User: The target is the phosphotyrosine protein phosphatase I domain-containing protein from Listeriaceae.

Target sequence: MKILFVCTGNTCRSPMAEKMLQWLKPDWEVTSAGLSAQAGAPMSVNSKAVLQEHGLPTYHVAKRVTAELVEAADKVFVMTEQHRQALLSQFPNRKTELLSPNGFDVGDPYGGSMADYEYTFGELEEMIERRFL

Starting minibinder sequence: QRRRRGGYPEWLSEDYGSPEFREFMRFVEELLGQEEFAELYRRLVRELRENLAAASPAEREEVIEDFFQMLYMAERAFQRRLRGEPPEDDYRRQ

This is the structural model for those sequences.
Amino acid sequence: MKILFVCTGNTCRSPMAEKMLQWLKPDWEVTSAGLSAQAGAPMSVNSKAVLQEHGLPTYHVAKRVTAELVEAADKVFVMTEQHRQALLSQFPNRKTELLSPNGFDVGDPYGGSMADYEYTFGELEEMIERRFL
Amino acid sequence: QRRRRGGYPEWLSEDYGSPEFREFMRFVEELLGQEEFAELYRRLVRELRENLAAASPAEREEVIEDFFQMLYMAERAFQRRLRGEPPEDDYRRQ
Repeated sequence: MKILFVCTGNTCRSPMAEKMLQWLKPDWEVTSAGLSAQAGAPMSVNSKAVLQEHGLPTYHVAKRVTAELVEAADKVFVMTEQHRQALLSQFPNRKTELLSPNGFDVGDPYGGSMADYEYTFGELEEMIERRFL
Repeated sequence: QRRRRGGYPEWLSEDYGSPEFREFMRFVEELLGQEEFAELYRRLVRELRENLAAASPAEREEVIEDFFQMLYMAERAFQRRLRGEPPEDDYRRQ
């Protein structure tokens, strides 16, 4: 399976989801991108710290969503309904879904504490378990 | 007594000469005889090369550690498959 996770900056939420699912599915191709990413930006310090606490890989370079990435993916998962609308507006497709199976947005931890990032990681973990396990 | 989800042993990043690391690499070499694993391995090596080309000197060790972490997880998943065991994604969280 080829999975693309999408958030705004590709520095906080989607990298954590990427590393988590790729660990669970080592033979899958899992990547992430941002609708407004600054290409080359590193993962946020707090996202890296949370991944380190869970023994997950941490290397990440932000990239912008492209038509090529969407075309290559089997499924695209977005963090919020606003992400879904924006992505489909730029790249119409039938493979984009909200990550939450219940339709809830994943809150943006940007500018928050380590506790905010840990909470977000827990939400991503629960959603990923429900969708793929 | 299995390793927990998201963990990896210390020898994986600290001592490439250790008996544990050498045994791990022997298992990787054996798995390369299976095309599905060989395809995964080639993808991981391609990603390693791309990431090293993009990485600053300060990032190079992190890139290499991530490669071995990914390779370790892939080796574990394929070994479980060979033993007829379910994937680790059936982790016992309730």

Expert: The structures and binding changes described here are computed predictions, not experimental observations.

User: What does phenylalanine in place of the binder's Asp66 do?

Expert: Asp66, in helix 4, lies against the target's Pro57 and Tyr59 and hydrogen-bonds to the backbone of Thr58 and Tyr59. The mutant is predicted to bind far more weakly than the starting design, and has no reliable bound structure. A phenyl ring cannot make those hydrogen bonds, and their loss probably removes an anchor.

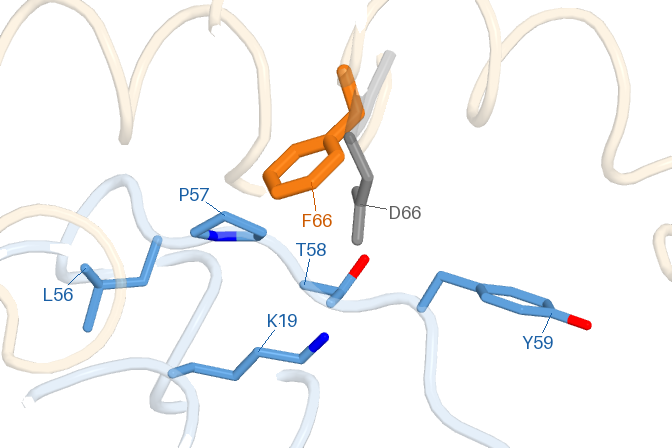
Phenylalanine (orange) in place of Asp66 (gray), overlaid on the earlier pose, with target residues including Pro57, Thr58 and Tyr59 in blue. The close-ups each come from a single predicted structure, whose polar contacts are dashed; the description keeps to bonds found in a majority of the models.

User: And arginine in place of Asn51?

Expert: From helix 3, Asn51 touches the target's Tyr59. Predicted binding is much weaker, and the binder's placement becomes uncertain. A long, charged side chain may not fit beside that ring.

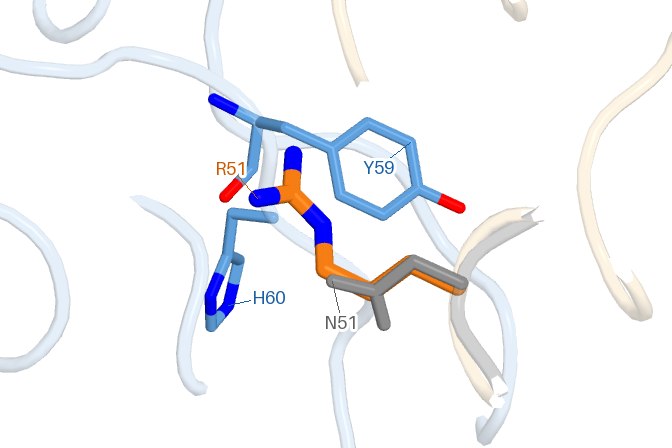
Arginine in place of Asn51, overlaid on the earlier pose near the target's Tyr59 and His60.

User: What about leucine in place of Glu62?

Expert: Glu62, in helix 4, forms a salt bridge with the target's Lys48. It also rests against the target's Thr58 and Tyr59, hydrogen-bonding to the first and to the backbone of the second. With leucine, the design is predicted to bind far more weakly. No dependable complex emerges, plausibly because leucine offers similar bulk without the charge or the hydrogen bonding.

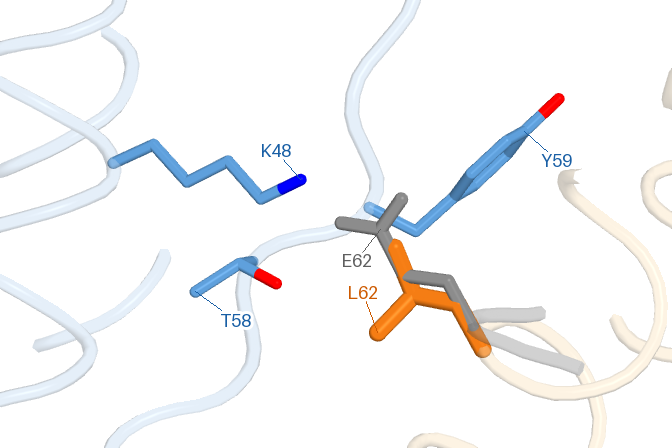
Leucine in place of Glu62, with the target's Lys48, Thr58 and Tyr59.

User: How does serine in place of Met70 fare?

Expert: Met70 reaches from helix 4 to the target's Gln22 and Pro57. This mutant is expected to bind much more weakly, and its contacts cannot be read with confidence. Serine is probably too short and polar to fill the space between those residues.

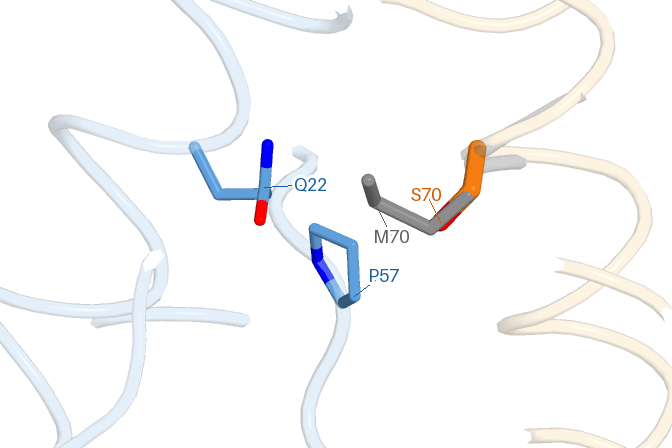
Serine in place of Met70, overlaid on the earlier pose beside the target's Gln22 and Pro57.

User: What happens with phenylalanine in place of Gln69?

Expert: Gln69, in helix 4, only grazes the target's Leu56 and Pro57. Predicted binding is about the same, so the starting design remains the running best. The ring finds no lasting partner, which may be why it adds nothing. Elsewhere, the binder's Tyr8 trades contact with the target's Gly55 for a hydrogen bond to its Trp23.

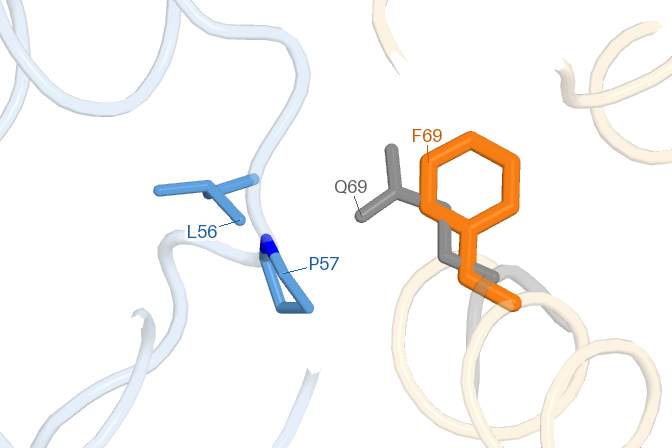
Phenylalanine in place of Gln69, near the target's Leu56 and Pro57.

User: And leucine in place of Asp66?

Expert: This again removes the aspartate that holds the target's backbone at Thr58 and Tyr59. The mutant is predicted to bind far more weakly, with no clear docking position. Aromatic and aliphatic replacements fare alike, suggesting that the site needs a hydrogen-bond acceptor more than nonpolar bulk.

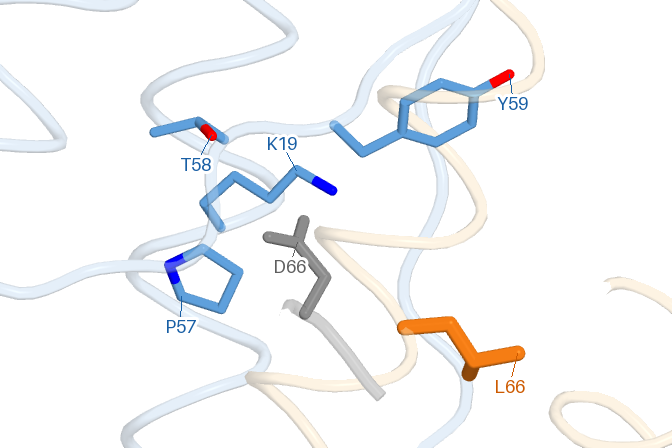
Leucine in place of Asp66, overlaid on the earlier pose with the target's Lys19, Pro57, Thr58 and Tyr59.

User: What does isoleucine in place of Val63 do?

Expert: Val63, in helix 4, sits against the target's Tyr59. The design is predicted to bind more weakly, and its bound arrangement is uncertain. One extra carbon may crowd the tyrosine in this design, though that is a tentative reading.

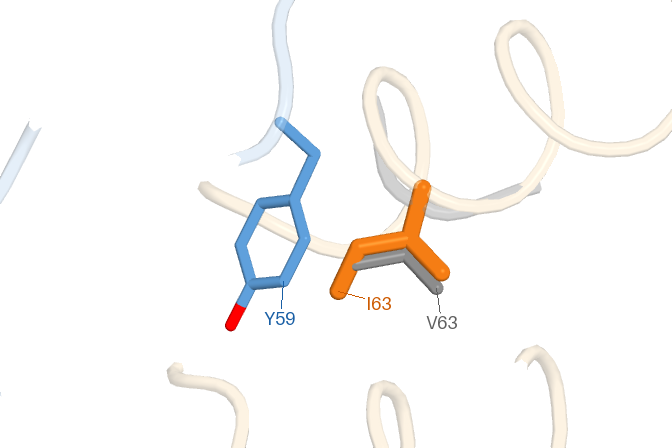
Isoleucine in place of Val63, beside the target's Tyr59.

User: How about methionine in place of Ala54?

Expert: Ala54, in helix 3, just brushes the target's Tyr59. Much weaker binding is predicted, without a trustworthy structure of the complex. A light contact need not mean spare room, and alanine may suit this spot because it is small.

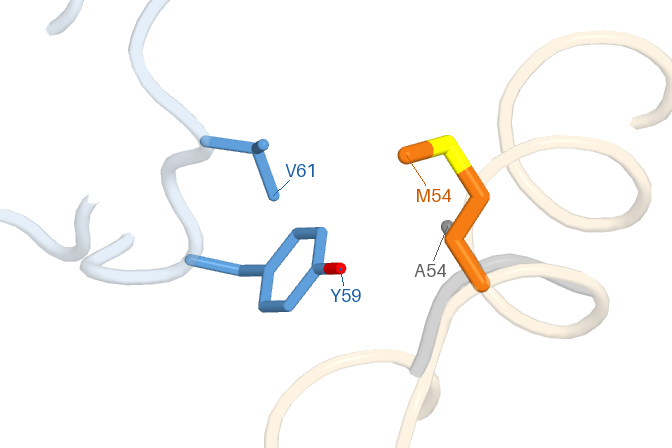
Methionine in place of Ala54, overlaid on the earlier pose near the target's Tyr59 and Val61.

User: What comes of lysine in place of Glu36?

Expert: Glu36, in helix 3, lies close to another negative charge, the target's Asp27. The mutant is predicted to bind far more weakly and has no well-defined position on the target. Reversing the charge should in principle relieve a repulsion, so the contacts do not explain this result.

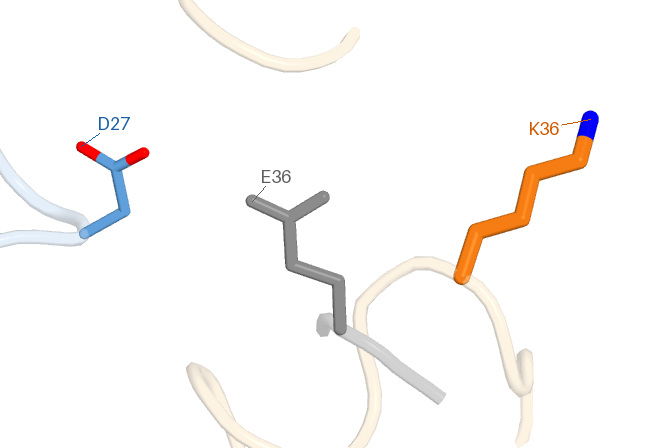
Lysine in place of Glu36, overlaid on the earlier pose near the target's Asp27.

User: And glutamine in place of Val63?

Expert: Valine gives the target's Tyr59 a compact, nonpolar neighbor. With glutamine, computed binding is far weaker and the complex is poorly defined. The drop exceeds that with isoleucine, perhaps because glutamine adds polarity as well as length.

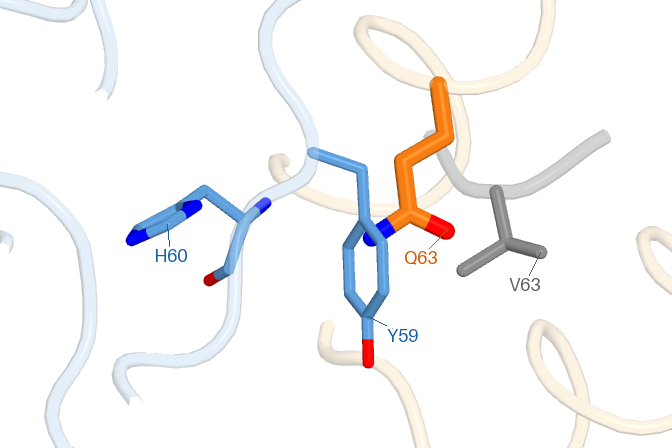
Glutamine in place of Val63, overlaid on the earlier pose with the target's Tyr59 and His60.

User: What about arginine in place of Glu65?

Expert: Glu65, in helix 4, has no consistent contact with the target. The mutant is predicted to bind more tightly and becomes the running best, so Arg65 is carried forward. The arginine has no steady partner here either, but the binder's Arg5 gains a salt bridge to the target's Glu125, while the binder's Tyr8 leaves the target's Gly55. The benefit may be indirect, perhaps through a better overall charge balance.

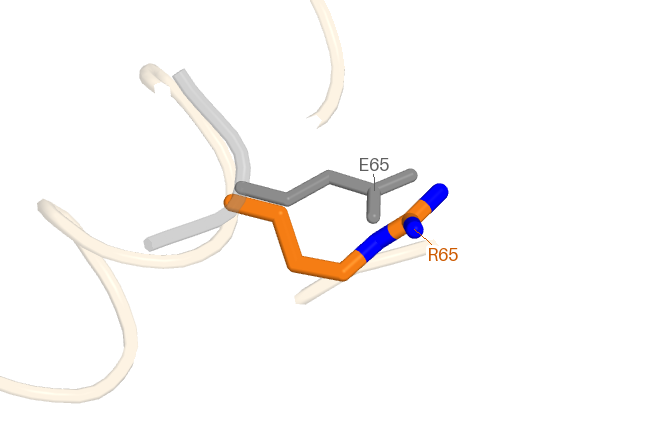
Arginine in place of Glu65, with no target residue near enough to draw.

User: What do threonine in place of Ala55 and arginine in place of Glu59 do together?

Expert: Ala55, in a loop, lightly touches the target's Tyr59, and the binder's Glu59 leans on that same residue from helix 4. The pair is predicted to bind more weakly than the running best and is not kept. Both new side chains touch the tyrosine, with Thr55 hydrogen-bonding to it and Arg59 to the backbone of the target's His60. The binder's Asp66 also gains contact with the tyrosine.

However, the binder's Arg5 loses its salt bridge, its Glu62 no longer nestles against the target's Thr58, and its Asp89 leaves the target's Leu133. These losses may outweigh the gains, and neither substitution can be blamed alone.

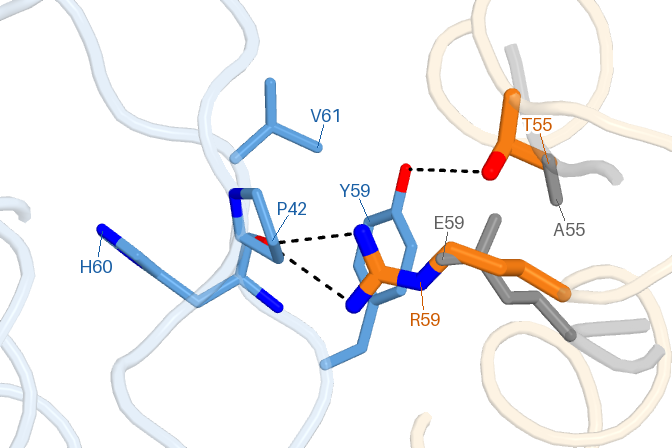
Threonine in place of Ala55 and arginine in place of Glu59, with the target's Pro42, Tyr59, His60 and Val61.

User: How does isoleucine in place of Asp89 fare?

Expert: Asp89, in a binder loop, touches the target's Leu133. Predicted binding is essentially unchanged, and the running best stands. Isoleucine keeps no stable contact, which suggests that this interaction contributes little.

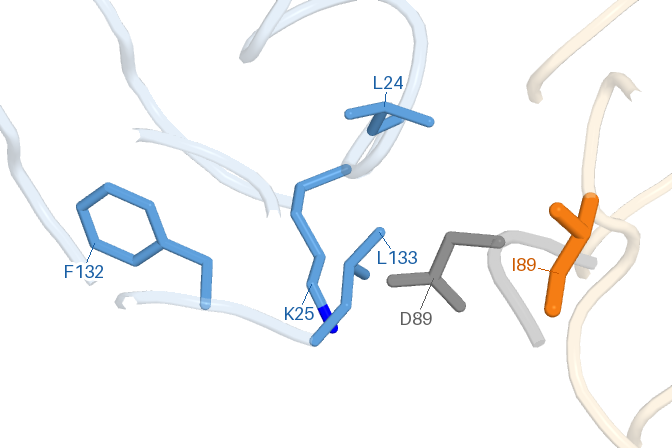
Isoleucine in place of Asp89, with the target's Leu24, Lys25, Phe132 and Leu133.

User: And arginine in place of Met73?

Expert: Met73, in helix 4, lies against the target's Trp23 and Pro26. Tighter binding is predicted, and Arg73 joins Arg65 in the running best. Arginine keeps both contacts and adds hydrogen bonds to the target's backbone at Trp23 and Leu24. Its long stem probably stands in for methionine while its charged tip reaches carbonyl oxygens at the end of the target's helix. The binder's Met70 also gains contact with that tryptophan, although its Arg5 and Asp89 lose the target's Glu125 and Leu133, respectively.

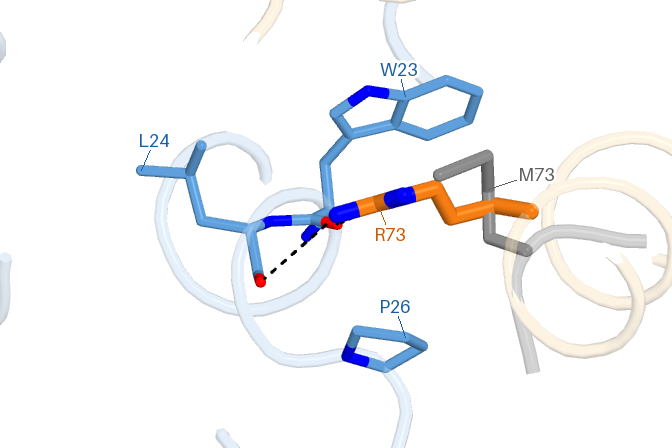
Arginine in place of Met73, beside the target's Trp23, Leu24 and Pro26.

User: What happens with valine in place of Leu40 plus isoleucine in place of Gln69?

Expert: Leu40, in helix 3, skims the target's Pro26 and Asp27, while the binder's Gln69 now hydrogen-bonds to the backbone of the target's Gly55. This mutant is predicted to bind more tightly, and both substitutions enter the running best. Val40 settles against the target's Asp27, and Ile69 against the target's Pro57. Closer packing may more than repay the lost hydrogen bond, but the share of each substitution is unknown.

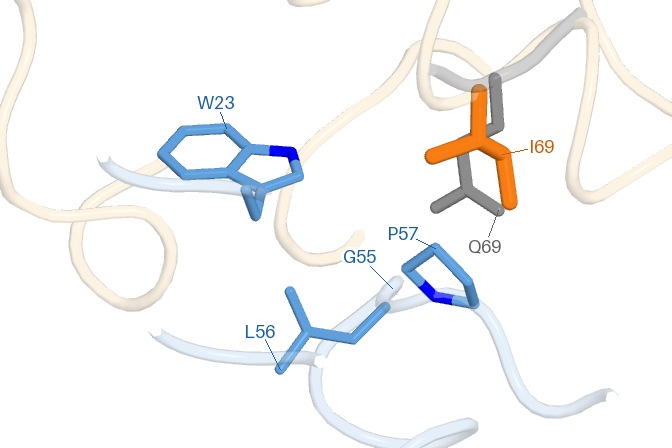
Isoleucine in place of Gln69, with the target's Trp23, Gly55, Leu56 and Pro57.

User: How about aspartate in place of Glu36 with phenylalanine in place of Glu59?

Expert: The first glutamate sits near the target's Asp27, and the second against its Tyr59. The design is predicted to bind far more weakly than the running best. With no reliable complex to inspect, the cause is unclear and could lie in either substitution or both.

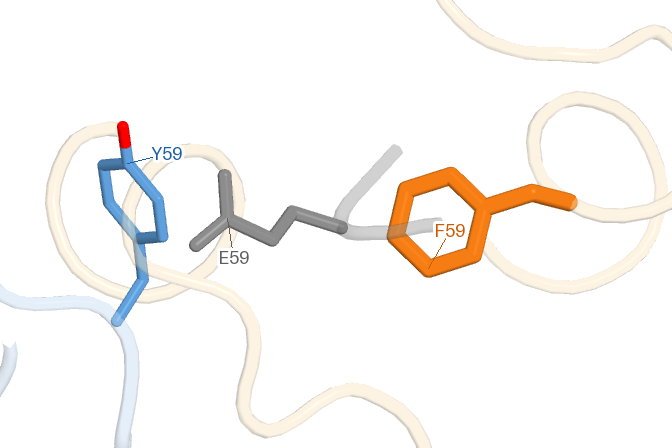
Phenylalanine in place of the binder's Glu59, overlaid on the earlier pose beside the target's Tyr59.

User: And glutamate in place of Arg5 with arginine in place of Glu62?

Expert: Arg5, in a loop, scarcely reaches the target's His54, whereas the binder's Glu62 engages the target's Lys48, Thr58 and Tyr59. Far weaker binding is predicted, with no convincing placement of the binder. Arg62 would face the lysine with a like charge, a likely cause given that leucine here also fares poorly, but the two substitutions are not separated.

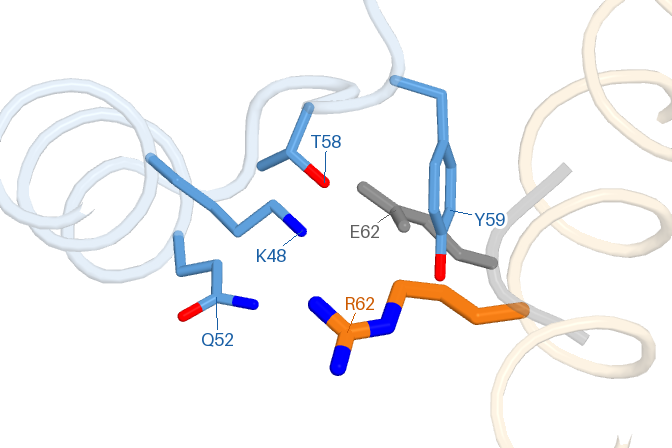
Arginine in place of Glu62, with the target's Lys48, Gln52, Thr58 and Tyr59.

User: What does arginine in place of Tyr91 do?

Expert: Tyr91, in a binder loop, nestles among the target's Met20, Trp23, Leu24, His54, Leu56 and Phe121 and hydrogen-bonds to its Glu125. The mutant is predicted to bind about as tightly as the running best, which keeps its tyrosine. Arg91 makes no lasting contact, but the binder's Arg5 moves against the target's Met20 and Leu24 and forms a backbone hydrogen bond with His54. One binder loop may be compensating for the other.

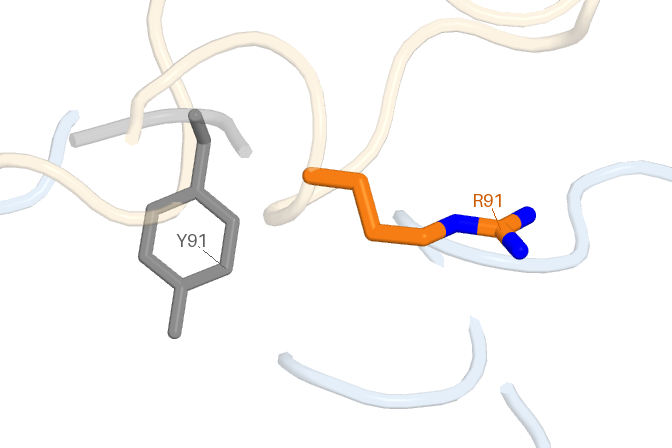
Arginine in place of Tyr91, with the earlier binder overlaid on the new pose and no target residue near enough to draw.

User: What about isoleucine in place of Val63 in the present running best?

Expert: Val63 still rests on the target's Tyr59. This time predicted binding is about the same, and valine stays. Isoleucine keeps the contact while the binder's Ala55 loses its own with that tyrosine. The same substitution weakens predicted binding in the starting design, so tolerance for it seems to depend on the rest of the binder.

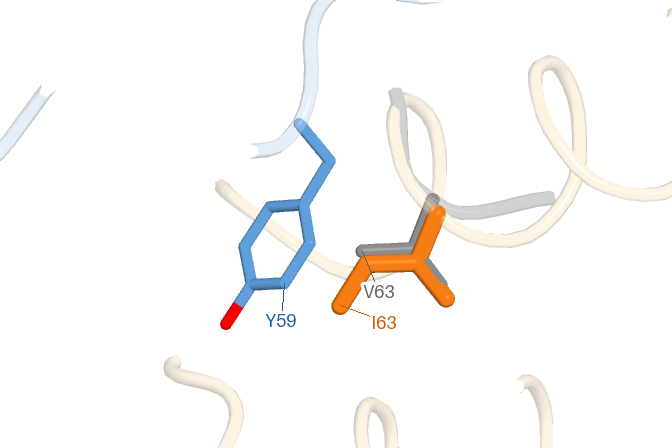
Isoleucine in place of Val63, next to the target's Tyr59.

User: Which design is best overall?

Expert: It is the one carrying Val40, Arg65, Ile69 and Arg73. It is predicted to bind far more tightly than the starting design, with a confidently modelled interface in which Arg65 now hydrogen-bonds to the target's Thr58.

Its sequence: QRRRRGGYPEWLSEDYGSPEFREFMRFVEELLGQEEFAEVYRRLVRELRENLAAASPAEREEVIRDFFIMLYRAERAFQRRLRGEPPEDDYRRQ

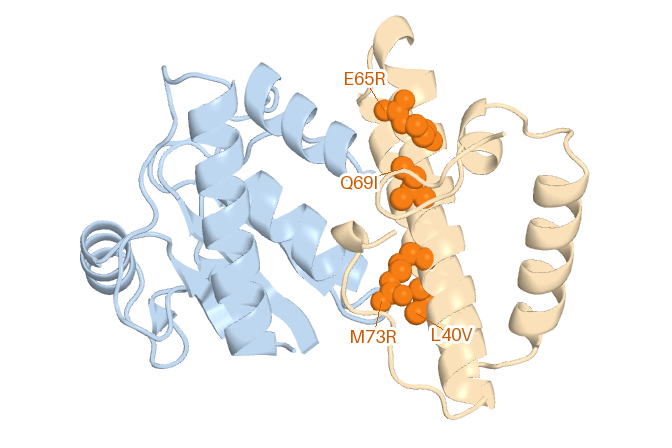
The whole final complex, with the target in pale blue, the binder in pale orange and the side chains that differ from the start as orange spheres.

User: What does this target want from a binder?

Expert: The predictions favor a helix that grips the target's loop from Pro57 to Tyr59 with acidic side chains. The binder's Glu62 and Asp66 both hydrogen-bond to that backbone, and Glu62 also pairs with the target's Lys48. Around the target's Tyr59, compact binder residues are favored, namely Asn51, Ala54 and Val63, with isoleucine at 63 neutral at best.

Farther along the helix, they favor a long nonpolar side chain at binder position 70, and arginine at 73 to combine packing with hydrogen bonds to the target's backbone at Trp23 and Leu24. Arginine is preferred to glutamate at binder position 65, and the branched, nonpolar Val40 and Ile69 are favored as a pair. The binder's loop positions 89 and 91 tolerate the substitutions tried, despite their modelled contacts.

The predictions argue against removing the binder's acids at 62 and 66, shrinking Met70, or placing long side chains around the target's Tyr59. They also favor leaving the binder's Glu36 alone, even though it sits near a like charge.